Student: The target is a GST N-terminal domain-containing protein from Marispirochaeta, possibly just one domain of it: MAKERERSWKIMFDYVDFQHREGSIKDRELKLFALSTCGFCKKAMAFLEENNLDYEYIFVDLIDSEVKNKIKADFEKRFEKKMLFPTLIVDDEEFLVGFIKFYWQKLAA

The starting binder is an antibody Fv: VH: QVQLQESGPGLVKPSQTLSLTCSFSGFDSKKKFYAVGWIRQPSGKGLEWLAHIDTKGITNYNPSLKSRLTISKDTSKNQVSLKITSVTAADTAVYFCAHLDFMIAAFDYWGQGTLVTVSS VL: DIQMTQSTSSLSASVGDRVTITCRASQSVGNFLNWYQQKPGKAVKLLIYYADELQSGVPSRFSGSGSGTDYTLTISSLQQEDFATYFCQQQFNSSPTFGQGTKLEIK

Backbone model:
Amino acid sequence: MAKERERSWKIMFDYVDFQHREGSIKDRELKLFALSTCGFCKKAMAFLEENNLDYEYIFVDLIDSEVKNKIKADFEKRFEKKMLFPTLIVDDEEFLVGFIKFYWQKLAA
Amino acid sequence: QVQLQESGPGLVKPSQTLSLTCSFSGFDSKKKFYAVGWIRQPSGKGLEWLAHIDTKGITNYNPSLKSRLTISKDTSKNQVSLKITSVTAADTAVYFCAHLDFMIAAFDYWGQGTLVTVSS
Amino acid sequence: DIQMTQSTSSLSASVGDRVTITCRASQSVGNFLNWYQQKPGKAVKLLIYYADELQSGVPSRFSGSGSGTDYTLTISSLQQEDFATYFCQQQFNSSPTFGQGTKLEIK
Repeated sequence: MAKERERSWKIMFDYVDFQHREGSIKDRELKLFALSTCGFCKKAMAFLEENNLDYEYIFVDLIDSEVKNKIKADFEKRFEKKMLFPTLIVDDEEFLVGFIKFYWQKLAA
Repeated sequence: QVQLQESGPGLVKPSQTLSLTCSFSGFDSKKKFYAVGWIRQPSGKGLEWLAHIDTKGITNYNPSLKSRLTISKDTSKNQVSLKITSVTAADTAVYFCAHLDFMIAAFDYWGQGTLVTVSS
Repeated sequence: DIQMTQSTSSLSASVGDRVTITCRASQSVGNFLNWYQQKPGKAVKLLIYYADELQSGVPSRFSGSGSGTDYTLTISSLQQEDFATYFCQQQFNSSPTFGQGTKLEIK
């Protein structure tokens, strides 16, 4: 039941053409939803790369609006929260919003 | 349901160390991105954040008070503790512990608070 | 250190009134701005997070707005149970800070 629901969630994002940034630390599945002109998003990406964390990302402001709207709807259905930017989804279970360094430090520890 | 309860000494003499304990229950065992923190309120005044500690033991302190504060956790007891050294009358306050939810970036659950008075 | 200022320390209003409470940050807080309700003898209650998102279980008469440095909490139709002190709080960086509070007194 739980595994099937989690695979269904990942299948629901299968339509997203994520870009990959390879890092040596692959302890967690990290998916970053960002805006290309957002300063917090740049800081979040710099943190992930500085700490050698493997992650996927997409700039939702650079994709088709229909796909962007579906991402937001599926996120809201899954987490019962409005998607804000940046959002880092961790292991398809939790997420971090914005770039508040203390919240993100656990990823590197 | 989520509950937090502060306990403390009630009265502490100046220059001594103030020790506080937050006991909590009802947290989601699968949730990993949160912290437990301490906020205080002097009588008739505003709220002042003191410190918080996350599930891996990573700590963060109010910079103006950092030299006097130590936050720690005991995972086996579901407790977070705060020590404040060298107390003065300025440390007289109601002390709250609270759950900091990283997904919404807010203190979403608080205890009822415990009054600590520093008096000679 | 980001200073949060609530310029009004107390406010009196009647049941049914529309009430606004303001909060100003010393720098932009990127909508990482929360509102809390404090009643004597009770645990502090989160009302609004991220400037305008209503916390689960909070009545819809509460709303938040604003951006940058200027934020407001609005109660659209004041109820007797809304007598309380209201605090804003920024979470823009790792060192949260609170406003001084606004006490709402029911006539």

Where do they meet?

Tutor: Mainly at a target helix carrying Phe102, Tyr103 and Lys106, and a strand running from Glu93 to Val97. Antibody residues take a VH or VL prefix, and numbering is sequential along each chain. All structures and binding outcomes here are computed predictions, with no measurements behind them. Each trial is compared with the parent sequence, meaning the best design so far.

Student: What does the swap VH p.Ala105Gly do? That CDR-H3 alanine rests against target Tyr103.

Tutor: It ranks far worse. No reliable pose emerges, so the new contacts are unknown. Glycine removes the methyl group and frees the backbone, which may cost both a snug fit and the loop's shape.

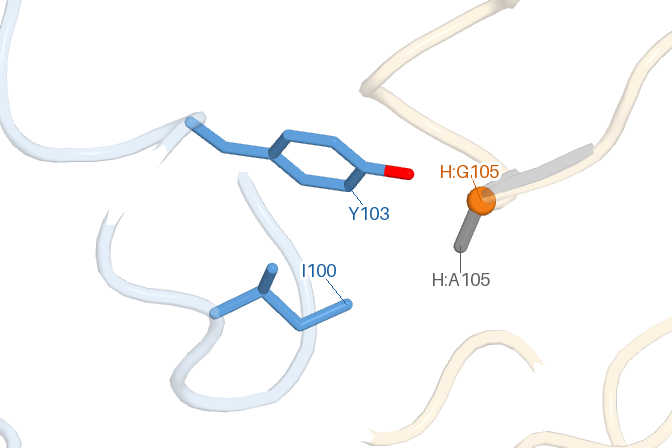
VH p.Ala105Gly, with the old side chain in gray, the new residue in orange and target Ile100 and Tyr103 in blue. Throughout, dashed lines are the polar contacts of just the one model drawn; some don't hold up in repeat predictions, and the text doesn't count them.

Student: And VH p.Ala105Pro, at that same contact with target Tyr103?

Tutor: This also underperforms badly in silico, and its placement is uncertain. Proline restricts the backbone whereas glycine loosens it, so the loop may need alanine's particular size and geometry.

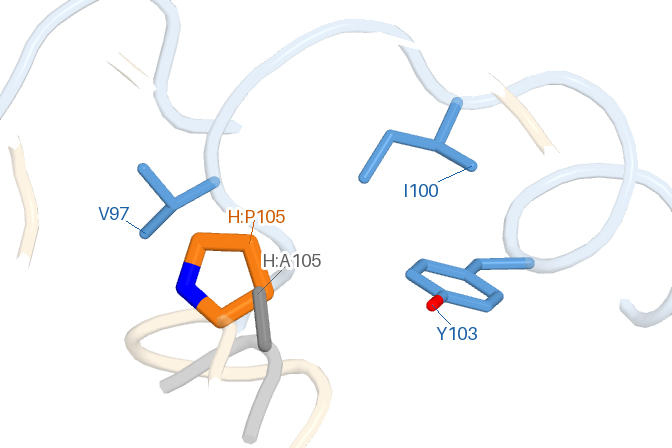
VH p.Ala105Pro beside target Val97, Ile100 and Tyr103.

Student: In CDR-H2, VH Ile58 touches target Phe102 and Gln105. How does p.Ile58Val fare?

Tutor: It is predicted to impair binding severely. There is no dependable structure to inspect, but valine is one carbon smaller and may fall short of the helix.

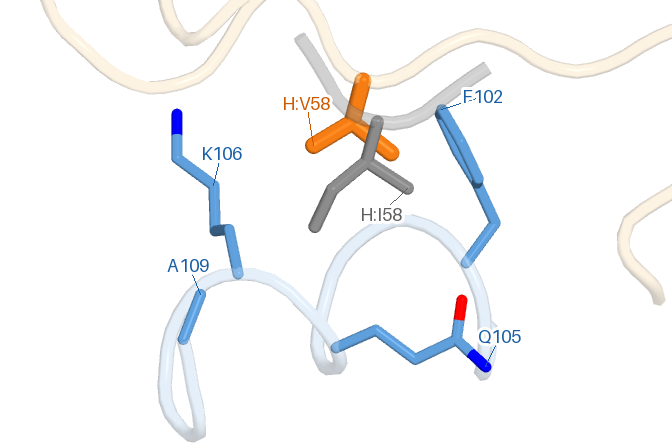
VH p.Ile58Val with target Phe102, Gln105, Lys106 and Ala109.

Student: What about VL p.Gln91Phe, where the CDR-L3 glutamine lies against target Tyr103?

Tutor: The swap is predicted to be very damaging. The complex cannot be modelled with confidence; perhaps a rigid ring crowds a space that suits a flexible, polar side chain.

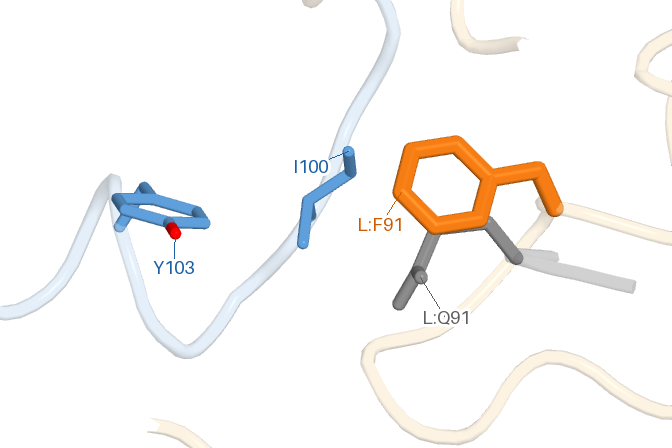
VL p.Gln91Phe near target Ile100 and Tyr103.

Student: VL Phe32 in CDR-L1 covers target Phe40, Val97, Gly98 and Ile100. What comes of p.Phe32Val?

Tutor: It ranks much worse, with no trustworthy pose. Valine is short and branches next to the backbone, so it may not reach this largely nonpolar patch.

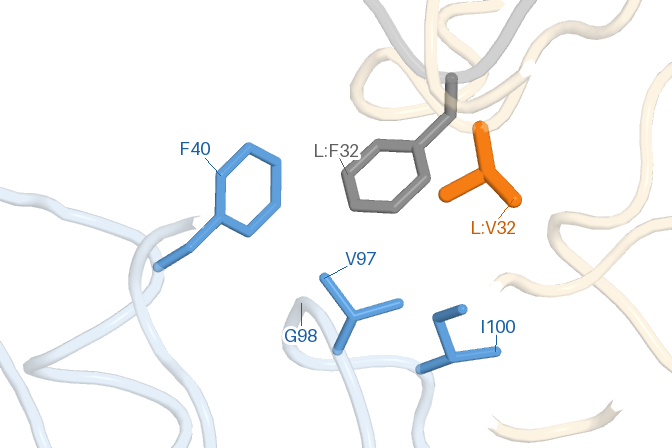
VL p.Phe32Val with target Phe40, Val97, Gly98 and Ile100.

Student: The backbone of VH Lys32, in CDR-H1, hydrogen-bonds to target Glu94 and Lys106. What happens with p.Lys32Gln?

Tutor: It is predicted to be tolerated, ranking about level, so the parent sequence stays. Glutamine keeps those bonds, presumably because they depend little on the side chain.

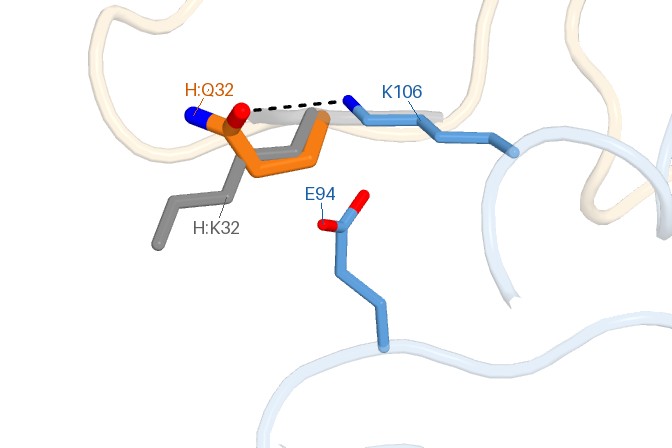
VH p.Lys32Gln beside target Glu94 and Lys106.

Student: VH Lys56 in CDR-H2 lies near target Arg28, leans on Lys106 and hydrogen-bonds to the backbone of Ala109. How about p.Lys56Ser?

Tutor: It outperforms the parent sequence in silico and is carried forward. Serine trades those contacts for a hydrogen bond to target Lys106. Elsewhere, VL Tyr50 picks up target Val97, while VH Lys32 loses its backbone bond to target Lys106. The likely benefit is removing a positive charge from positive surroundings.

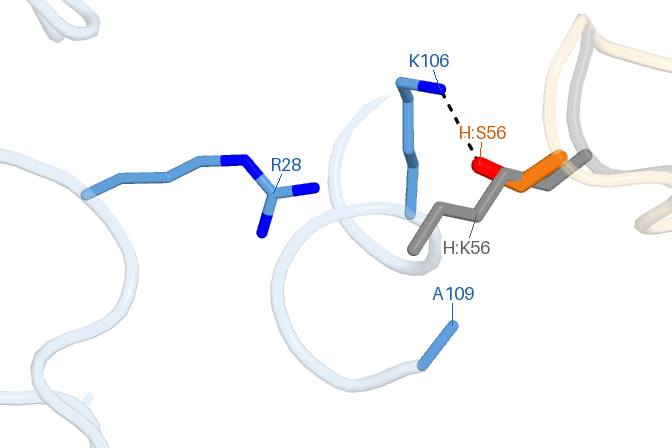
VH p.Lys56Ser with target Arg28, Lys106 and Ala109.

Student: In CDR-H3, VH Met103 sits against target Glu94 and Phe95. What does p.Met103Gln change?

Tutor: The ranking hardly moves, and methionine stays. Glutamine still touches target Phe95 and hydrogen-bonds to its backbone, but leaves Glu94. Target Lys106 regains the VH Lys32 backbone bond and packs against VH Ser56, while VL Tyr50 loses target Val97. These changes may roughly cancel.

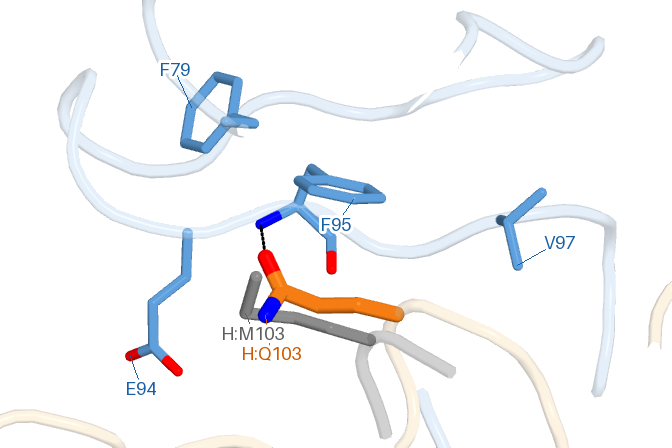
VH p.Met103Gln among target Phe79, Glu94, Phe95 and Val97.

Student: And VH p.Asn60Tyr? That CDR-H2 asparagine contacts target Phe102.

Tutor: It underperforms by a wide margin in silico and yields no convincing pose. VH His52, Asp54 and Ile58 already surround that target ring, so there may be no room for tyrosine.

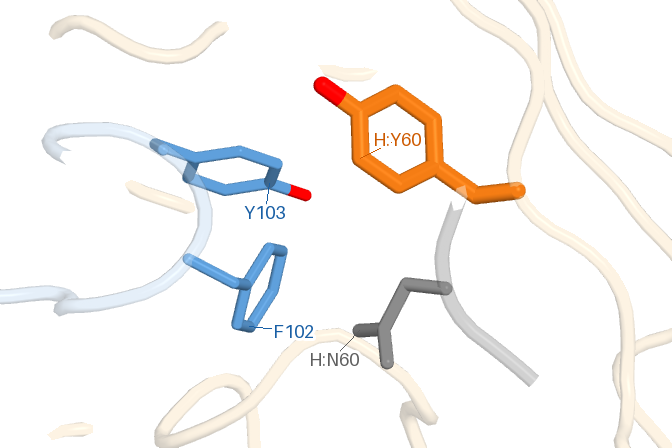
VH p.Asn60Tyr near target Phe102 and Tyr103.

Student: VH Lys30 in CDR-H1 only grazes target Glu94. What is the result of p.Lys30Ser?

Tutor: It ranks about the same and is not kept. Serine is just as marginal a contact, suggesting that this side chain contributes little.

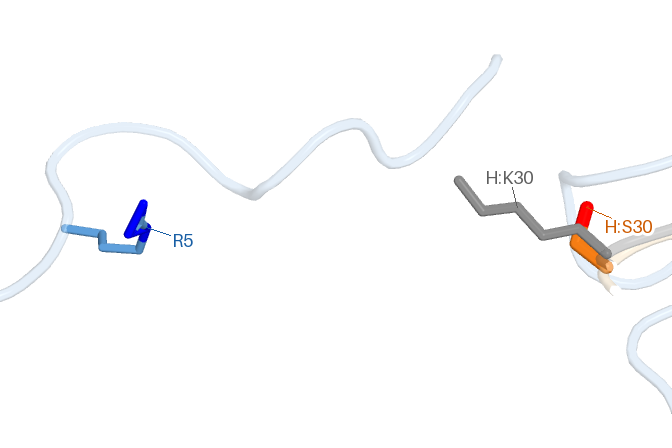
VH p.Lys30Ser shown with target Arg5.

Student: What about VH p.Lys32Thr, with that lysine's backbone now bonded only to target Glu94?

Tutor: This trial comes out level in silico, so lysine remains. Threonine keeps the backbone bond and adds a side-chain hydrogen bond to target Glu94. The addition may merely repay the cost of displacing water.

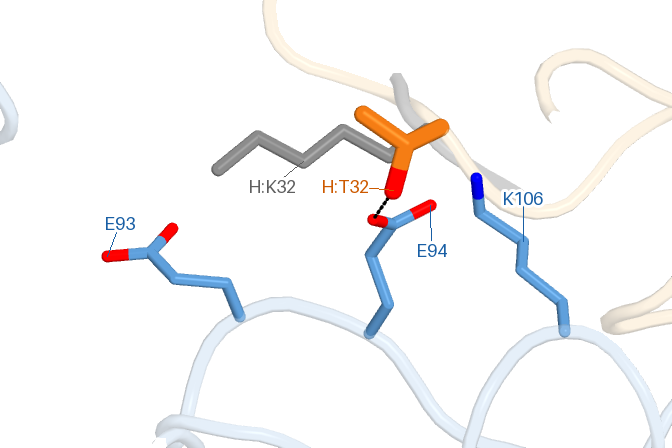
VH p.Lys32Thr beside target Glu93, Glu94 and Lys106.

Student: Its neighbor VH Lys31 scarcely reaches target Glu94. How does p.Lys31Arg do?

Tutor: It is predicted to improve binding and joins the parent sequence, alongside VH Ser56. Arginine lies against target Glu94 and forms a salt bridge with it, although VL Tyr50 slips off target Val97. The charge is unchanged, so arginine's longer reach and broad, flat tip probably make the difference.

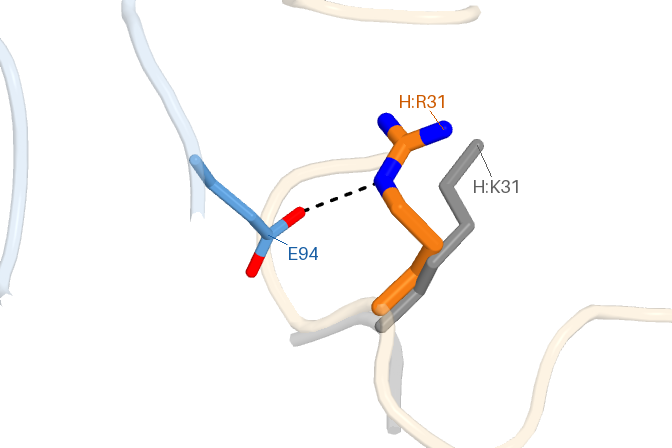
VH p.Lys31Arg with target Glu94.

Student: What does VL p.Phe32Leu do, where the ring covers target Phe40, Val97, Gly98 and Ile100?

Tutor: The swap is predicted to be advantageous and is retained. Leucine touches only target Val97. Meanwhile, VH Lys32 gains a salt bridge to target Glu93 and recovers its backbone bond to Lys106, and VH Ser56 switches from hydrogen bonding to packing against that target lysine. Leucine may let the antibody settle differently while offering reach that valine lacks, though valine was tried in an earlier parent sequence. The local contacts alone don't explain the gain.

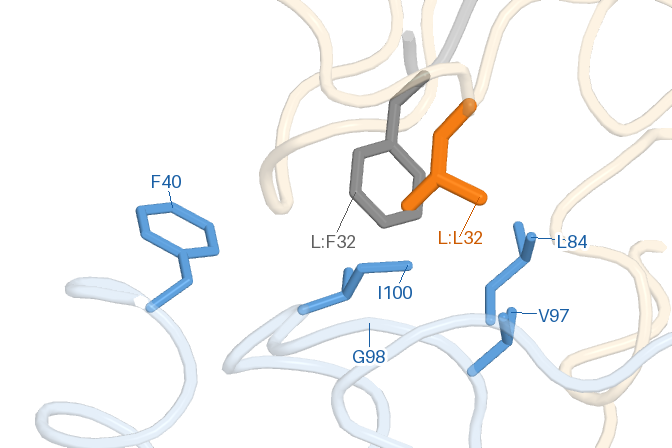
VL p.Phe32Leu among target Phe40, Leu84, Val97, Gly98 and Ile100.

Student: And VH p.Met103Phe, at the contact with target Glu94 and Phe95?

Tutor: That ranks far worse. Phenylalanine keeps only target Phe95. VH Lys32 loses its bridge to target Glu93 and its backbone bond to Lys106, and VH Ser56 reverts from packing to hydrogen bonding. Since glutamine was tolerated, the position seems to need a slender, flexible side chain more than a hydrophobic one.

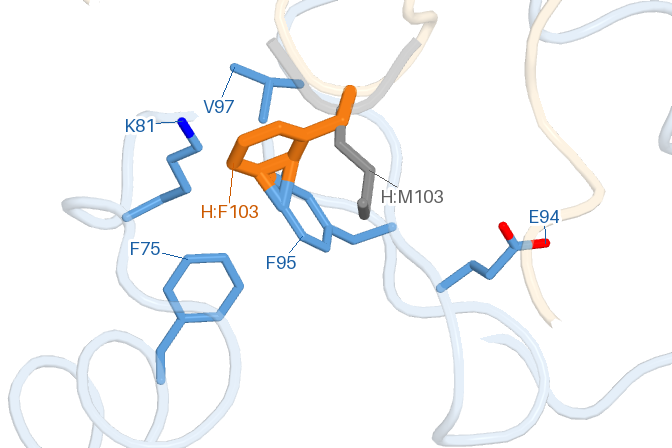
VH p.Met103Phe with target Phe75, Lys81, Glu94, Phe95 and Val97.

Student: VH Ala105 still rests on target Tyr103. How does p.Ala105Pro fare in the current parent sequence?

Tutor: Again it is predicted to be very damaging. This time there is a pose, with proline touching target Ile100 instead of Tyr103. VH Asp54 loses target Phe102, and target Lys106 loses the VH Lys32 backbone bond and its packing with VH Ser56. New hydrogen bonds, from VH Ser56 to target Lys106 and VL Gln91 to target Tyr103, apparently cannot make up for a shifted fit along the helix.

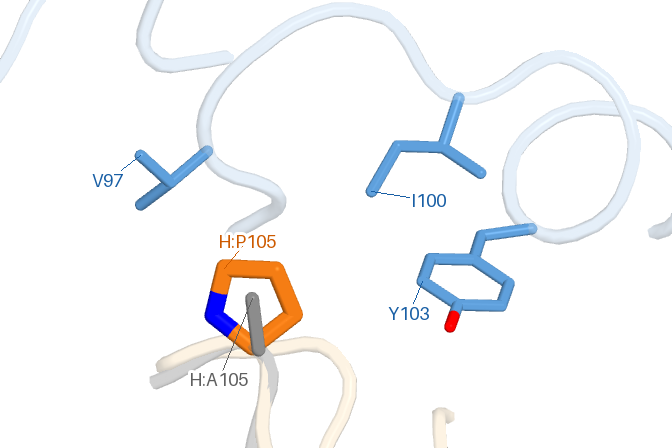
VH p.Ala105Pro near target Val97, Ile100 and Tyr103.

Student: VH Phe33 in CDR-H1 nestles among target Val90, Glu94, Leu96, Lys106 and Leu107, with its backbone bonded to Glu94. What about p.Phe33Val?

Tutor: It ranks worse. Valine keeps the backbone bond but packs only against target Glu94 and Leu96, and the bridge from VH Lys32 to target Glu93 disappears. The ring probably matters because it spans strand and helix.

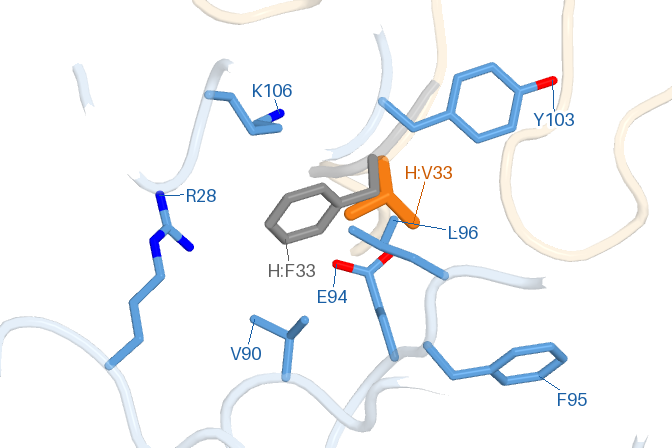
VH p.Phe33Val among target Val90, Glu94, Leu96 and Lys106.

Student: In CDR-L3, VL Ser94 hydrogen-bonds to the backbone of target Phe102. What follows from p.Ser94Trp?

Tutor: Predicted binding is greatly impaired. Tryptophan gives up that bond and lies against target Lys101. VH Ser56 and VL Gln91 gain hydrogen bonds to target Lys106 and Tyr103, respectively, but a small hydroxyl at the helix backbone seems hard to replace with bulk.

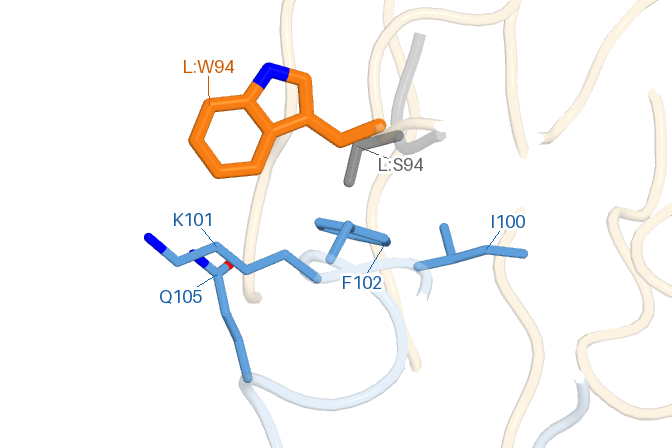
VL p.Ser94Trp with target Ile100, Lys101, Phe102 and Gln105.

Student: And VH p.Asp54Leu, where the CDR-H2 aspartate touches target Phe102?

Tutor: It underperforms heavily in silico. Leucine keeps target Phe102 and adds Lys106, which VH Ser56 stops touching. Those contacts don't explain so large a drop. Aspartate may help shape the loop or complement the nearby positive charge.

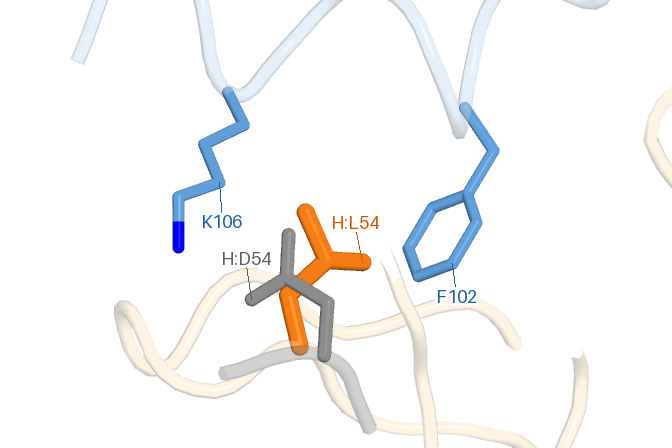
VH p.Asp54Leu beside target Phe102 and Lys106.

Student: Which design ranks best overall?

Tutor: The one combining VH p.Lys56Ser, VH p.Lys31Arg and VL p.Phe32Leu. It far outperforms the start in silico, and its interface is predicted with confidence: VH: QVQLQESGPGLVKPSQTLSLTCSFSGFDSKRKFYAVGWIRQPSGKGLEWLAHIDTSGITNYNPSLKSRLTISKDTSKNQVSLKITSVTAADTAVYFCAHLDFMIAAFDYWGQGTLVTVSS VL: DIQMTQSTSSLSASVGDRVTITCRASQSVGNLLNWYQQKPGKAVKLLIYYADELQSGVPSRFSGSGSGTDYTLTISSLQQEDFATYFCQQQFNSSPTFGQGTKLEIK

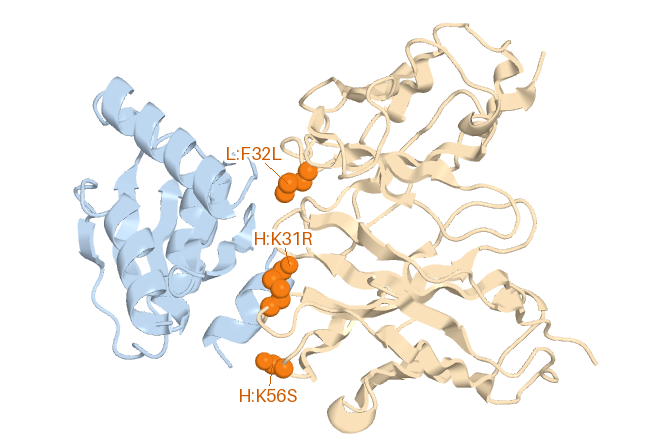
The whole final complex, with the target pale blue, the binder pale orange and the side chains that differ from the start as orange spheres.

Student: So what does this target want from a binder?

Tutor: Along the target strand, the predictions favor VH Arg31 pairing with Glu94, an aromatic VH Phe33 reaching across to the helix, and a flexible methionine or glutamine at VH 103. At target Val97 they favor the medium-sized, nonpolar VL Leu32, and near target Arg28 and Lys106, the small, neutral VH Ser56. VH 30 and 32 accept the polar replacements tried.

Around target Phe102 and Tyr103, they favor preserving the close fit of VH Asp54, Ile58, Asn60 and Ala105 with VL Gln91 and Ser94. VH Phe102 also touches both rings, though no trial tests its contribution.

They argue against aromatic bulk at VH 60, VH 103, VL 91 or VL 94, against shrinking VH 33, VH 58 or VL 32 to valine, and against leucine at VH 54, lysine at VH 56, and glycine or proline at VH 105.